# Swaps in a two-helix minibinder against a Mitsuokella response regulator

The surface covered by this binder spanned two parts of a response regulator receiver domain protein from Mitsuokella. A helix near the target's C-terminus offered phenylalanines flanked by charged side chains. Beside it lay a second nonpolar patch, bordered by aspartates and glutamines.

Target sequence: MLHIAICDDQPDQIRSIRQSSERYFQDKQDTVSYETFDNAFSFVDTINQGAIFDIVLLDVCMPGILGTEVAQELRKFSSSTEIIFLTTSDEFAMDAFAVKATDYLLKPFTQSQFNQAMDRAIAFIRQRSSAKIMLRLVGGGLCIEEISQILYFESHGHILQVHLADGTVLETRKSGQEIKDELDKIASGQFASPNKGYLVNLAAVHIIKADYVEIAGQKLPLGKRKYRMFQEIYFRFMFSSTTI

Starting binder, 66 residues: GSSSLSEEEEERDFLETMLEVLEQVIAENEEQLENNPDLSQEQIIDIQHQIQKLQILAKQVKKELQ

All structures and binding effects described here are model predictions, and experiments might show something different.

At the start, the binder's first helix laid F14, M18 and V21 against target F235, with M18 and V21 also reaching target F239. From the second helix, binder L57 met target A93, M94, F97 and F239. Each variant was made from the running best and compared with it.

## H49Q/Q60I

The double swap H49Q/Q60I, in the second helix, underperformed the starting design in silico and was dropped. Binder Q49 kept the histidine's hydrogen bond to target Q116 but lost its packing against target S112 and Q113.

Binder Q60 had hydrogen-bonded to the target backbone at E91, A93 and M94. An isoleucine side chain cannot make such bonds, and I60 only rested against M94. Binder I56 also lost contact with target L106. Either swap could have caused the decline.

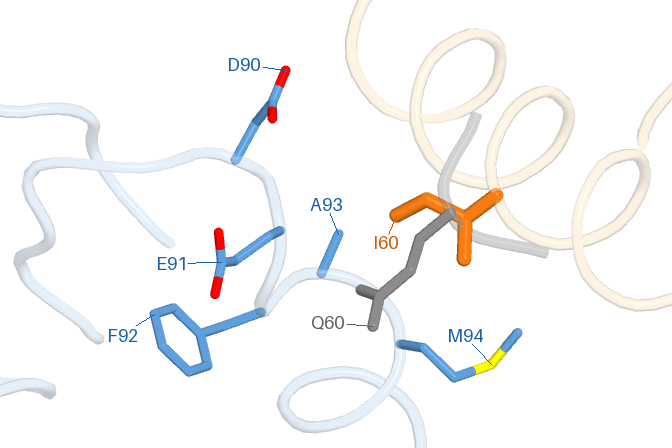
Q60I is shown with the old side chain in gray, the new one in orange, and target D90, E91, F92, A93 and M94 in blue. Throughout, dashed lines are the polar contacts of just the one model drawn; the text counts only contacts that most of the models share.

## F14W/K53Q

Combining F14W in the first helix with K53Q in the second left predicted binding about the same, so neither was kept. The larger ring of binder W14 stayed on target F235 and traded target I208 for Q231.

Binder K53 had lain against target D103, close to the like charge of target R120. Glutamine removed that charge but only grazed target D103, Y104 and L105. Elsewhere, binder I45 gained contact with target Q116, and binder H49 with target D103. The swaps may each have been neutral, or they may have cancelled out.

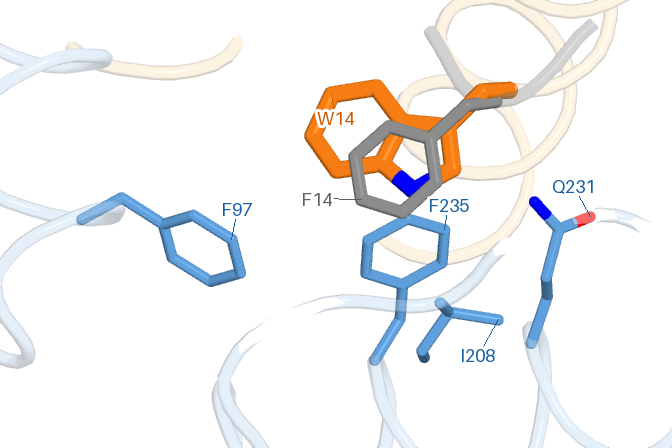
F14W is shown with target F97, I208, Q231 and F235.

## Q60A

Q60A performed on a par with the starting design in silico and was not adopted. Alanine gave up the glutamine's hydrogen bonds to the target backbone and only brushed target A93 and M94, while binder L15 picked up contact with M94. Those bonds may have been worth little overall, since polar groups must shed water to form them, or the new contact may have compensated.

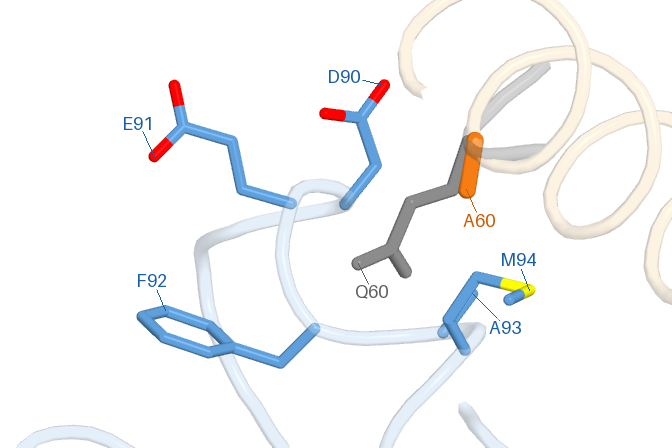
Q60A is shown beside the target stretch from D90 to M94.

## Q43E

Predicted binding was essentially unchanged by Q43E, and the starting design remained the running best. Neither glutamine nor glutamate at this second-helix position made lasting contact with the target, which probably explains why the added charge mattered so little.

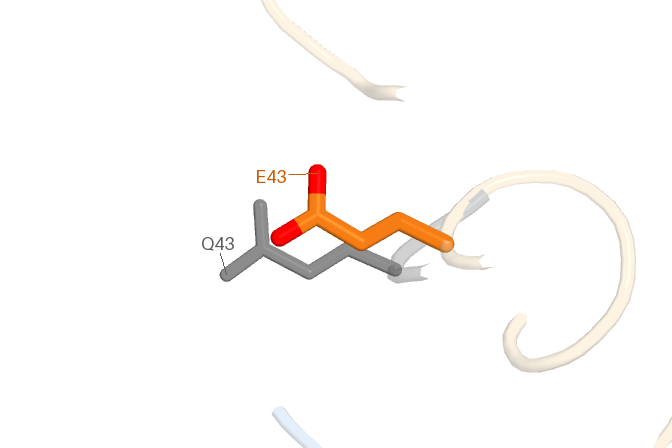
Q43E is shown with no target residue near enough to be drawn.

## T17I

T17I, in the first helix, was predicted to strengthen binding and became the running best. The threonine had touched target R228 and F235 and hydrogen-bonded to target Q231. Isoleucine lost the bond but fitted against all of those residues, as well as target E232.

Arginine, glutamine and glutamate have hydrocarbon stems beneath their polar tips. Together with the phenylalanine ring, these probably formed a surface better suited to a larger nonpolar side chain than to a hydroxyl.

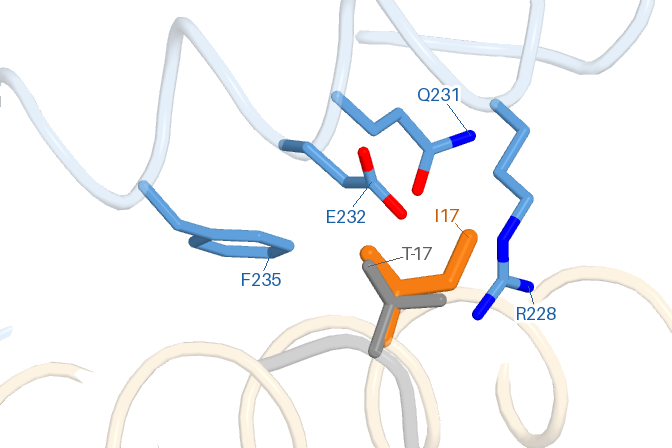
T17I is shown among target R228, Q231, E232 and F235.

## D46N

Adding D46N to the T17I design made no appreciable difference in silico, and it was left out. Both residues lay against target Q116 and hydrogen-bonded to it through the binder's backbone. Such a bond does not require a particular side chain, which fits the indifference to losing the charge.

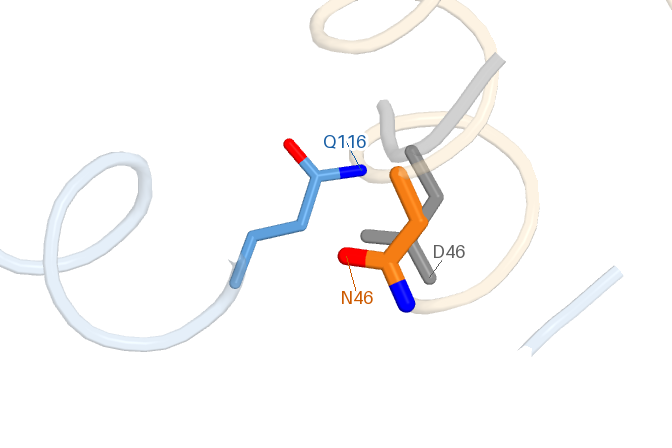
D46N is shown next to target Q116.

## F14H/I17G

The F14H/I17G variant underperformed the running best in silico by a wide margin and was discarded. Binder H14 still met target F235, though with a more polar ring. Glycine removed the side chain that had spanned target R228, Q231, E232 and F235, leaving only faint contact with Q231 and F235. Binder V21 also lost target R236, and binder D46 lost its backbone bond to target Q116.

Lost packing and glycine's tendency to destabilize helices are plausible causes, but the histidine's share could not be separated out.

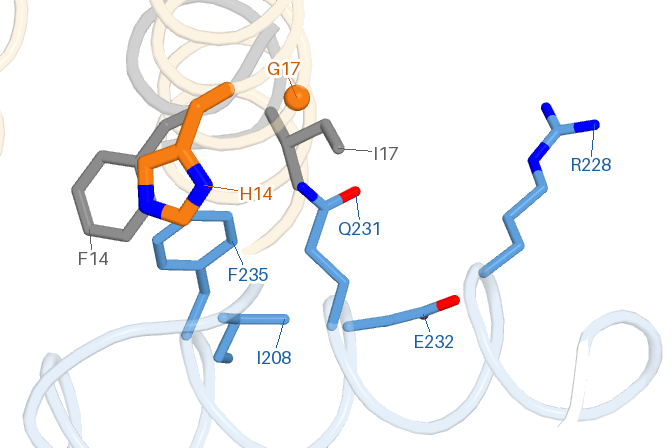
F14H and I17G are shown with target I208, R228, Q231, E232 and F235.

## K59Y

K59Y, in the second helix, was predicted to weaken binding, so the lysine stayed. It had formed a salt bridge with target D90, whereas tyrosine found no stable partner. The swap apparently gave up a useful charge pair for nothing in return.

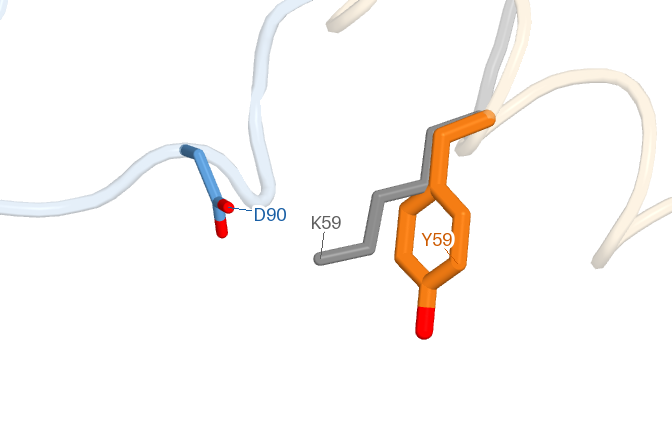
K59Y is shown with target D90.

## K53Q/E64A

With K53Q/E64A in its second helix, the binder outperformed the running best in silico, and both swaps were carried forward. Binder Q53 removed the positive charge near target R120 and hydrogen-bonded to target D103. Binder E64 had made no consistent contact, but alanine, which also favors helices, settled against target M94.

The neighbors rearranged too. Binder H49 moved its hydrogen bond from target Q116 to D103, binder I45 replaced D46 against Q116, and binder I56 reached target Y104. Relieved repulsion and added packing could both have helped. K53Q had brought no gain alongside F14W, however, and neither swap was tested alone.

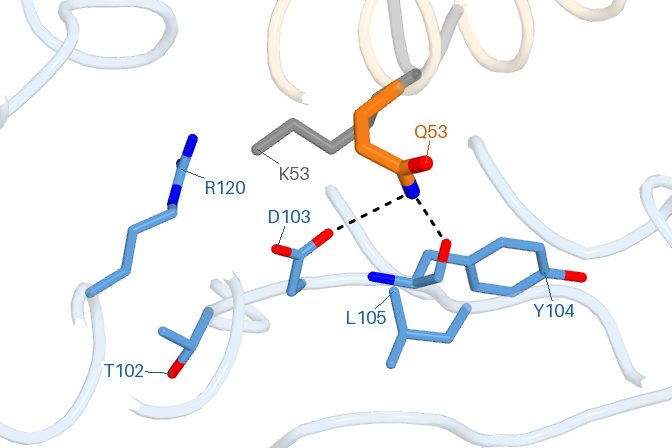
K53Q is shown with target T102, D103, Y104, L105 and R120.

## M18A

A large loss of predicted binding followed M18A, which was rejected. The methionine had reached from the first helix to target F97, F235 and F239, its flexible side chain being well suited to fitting between aromatic rings. Alanine still touched F235 and F239 but fell short of F97, probably leaving a gap in the nonpolar core.

Binder H49 lost target Q113, and binder I56 lost target Y104. Binder Q60 shifted its bonds along the target backbone from D90 to E91 and A93, evidently without making up the difference.

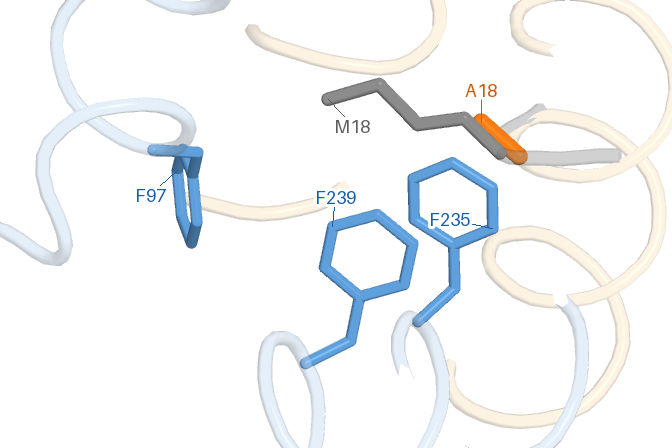
M18A is shown with target F97, F235 and F239.

## E10Y

E10Y, early in the first helix, roughly matched the running best in silico and was not retained. Glutamate had rested on target A210 and bonded to its backbone. Tyrosine lay against target K209, A210 and Y227 and hydrogen-bonded to target Q231 and the backbone of target I208. The contacts do not explain why this broader footprint brought no gain.

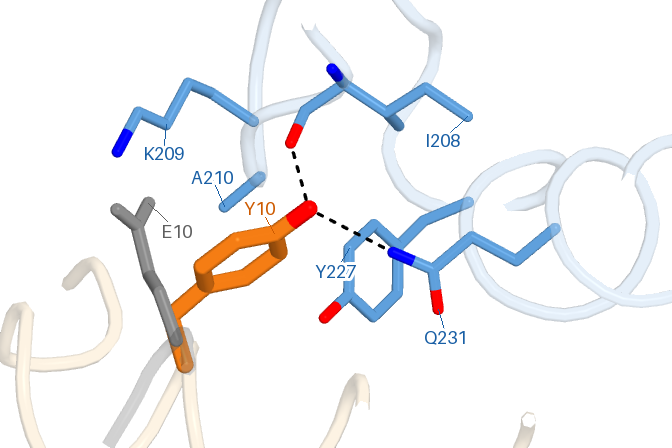
E10Y is shown with target I208, K209, A210, Y227 and Q231.

## D13I

The first-helix swap D13I strengthened predicted binding and joined the running best. Aspartate had only skimmed target Y227 and Q231, while isoleucine sat against Y227. Binder L5 also came onto that tyrosine, and binder E10 formed a salt bridge with target K209. A nonpolar side chain probably suited the aromatic ring better than a carboxylate did, and it may have helped seat this end of the binder.

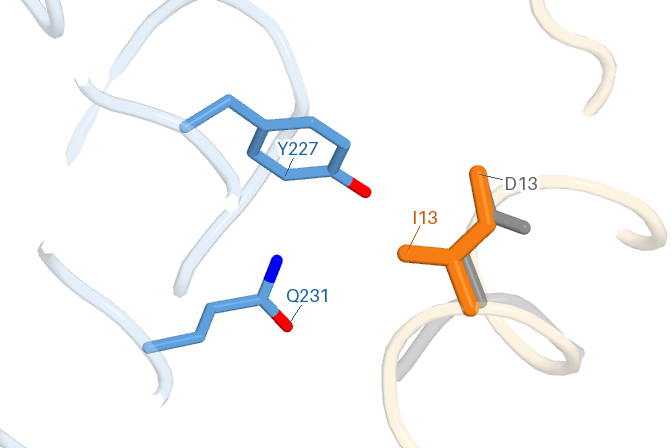
D13I is shown beside target Y227 and Q231.

## Q24H

Q24H underperformed in silico, leaving the running best as it was. The glutamine, in the first helix, had hydrogen-bonded to target R236, which histidine hardly reached. The stiffer ring probably could not place an acceptor where the flexible amide had put its oxygen.

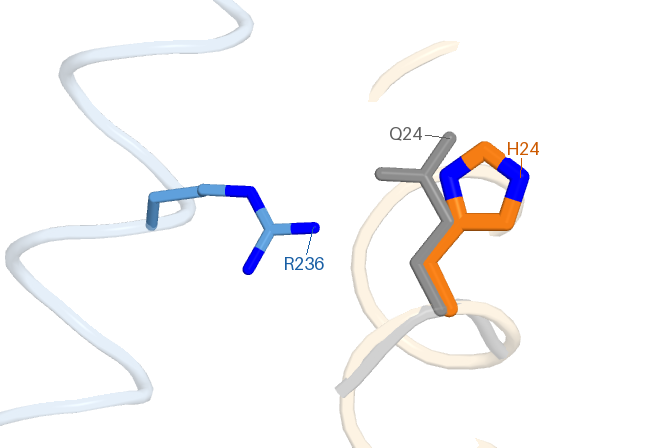
Q24H is shown with target R236.

## I13L/H49S

Together, I13L/H49S were predicted to weaken binding greatly, and both were set aside. Binder L13 still lay on target Y227, but binder L5 lost that contact and the salt bridge from binder E10 to target K209 disappeared. Binder F14 gained contact with target Q231.

Binder H49 had bonded to target D103 while leaning on target Q113 and Q116. The much smaller serine made only a hydrogen bond to Q116. Both variants that replaced H49 underperformed, which suggests that the histidine mattered, although each carried a second swap.

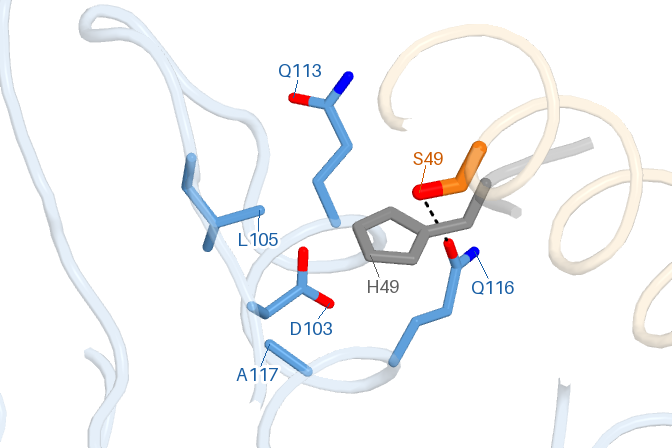
H49S is shown with target D103, L105, Q113, Q116 and A117.

## D46A

D46A had little effect on predicted binding and was not carried forward. By this stage, binder D46 made only glancing contact with target Q116 and I244. Alanine still grazed Q116, and binder Q50 gained a bond to the backbone of target F239. As with D46N, the carboxylate appeared dispensable.

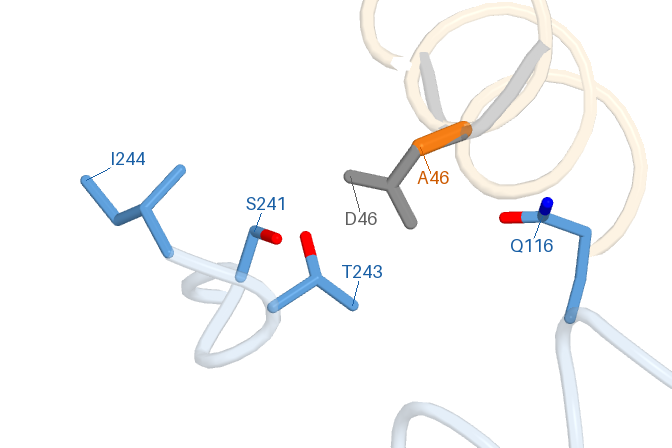
D46A is shown with target Q116, S241, T243 and I244.

## The final design and what the target wants

The overall best design carried D13I/T17I/K53Q/E64A. It far outperformed the start in silico, and its interface was predicted with confidence.

Final sequence: GSSSLSEEEEERIFLEIMLEVLEQVIAENEEQLENNPDLSQEQIIDIQHQIQQLQILAKQVKKALQ

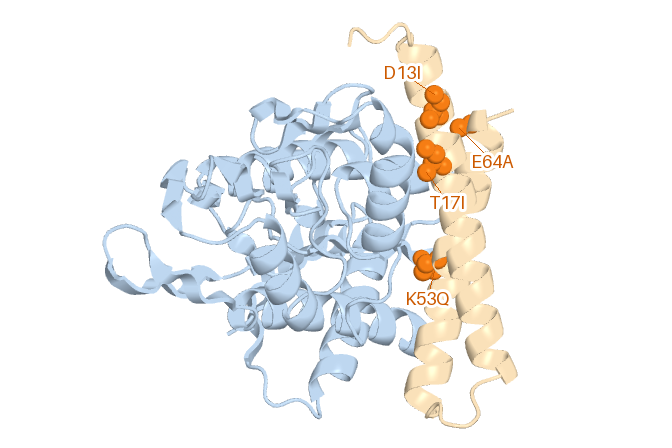
The final complex is shown with the target in pale blue, the binder in pale orange, and the side chains changed by D13I/T17I/K53Q/E64A as orange spheres.

The predictions favored nonpolar coverage of the target's aromatic residues. That meant a long side chain such as methionine at binder position 18, reaching target F97, F235 and F239, and isoleucines at binder positions 17 and 13, against target F235 and Y227 respectively. Binder V21, L22, L54 and L57 completed the modelled core but were never varied.

Around the core, the predictions favored matched polar partners: binder K59 for target D90, binder Q24 for target R236, and probably binder H49 for target D103, Q113 and Q116. A neutral glutamine at binder position 53 and an alanine at 64 were favored as a pair.

The changes to avoid were shrinking core side chains and replacing binder Q24 or K59 with rings that lost their partners. Binder positions 10, 43 and 46 tolerated the swaps tried, and position 60 tolerated alanine, so a residue's contacts alone were an unreliable guide to its value for predicted binding.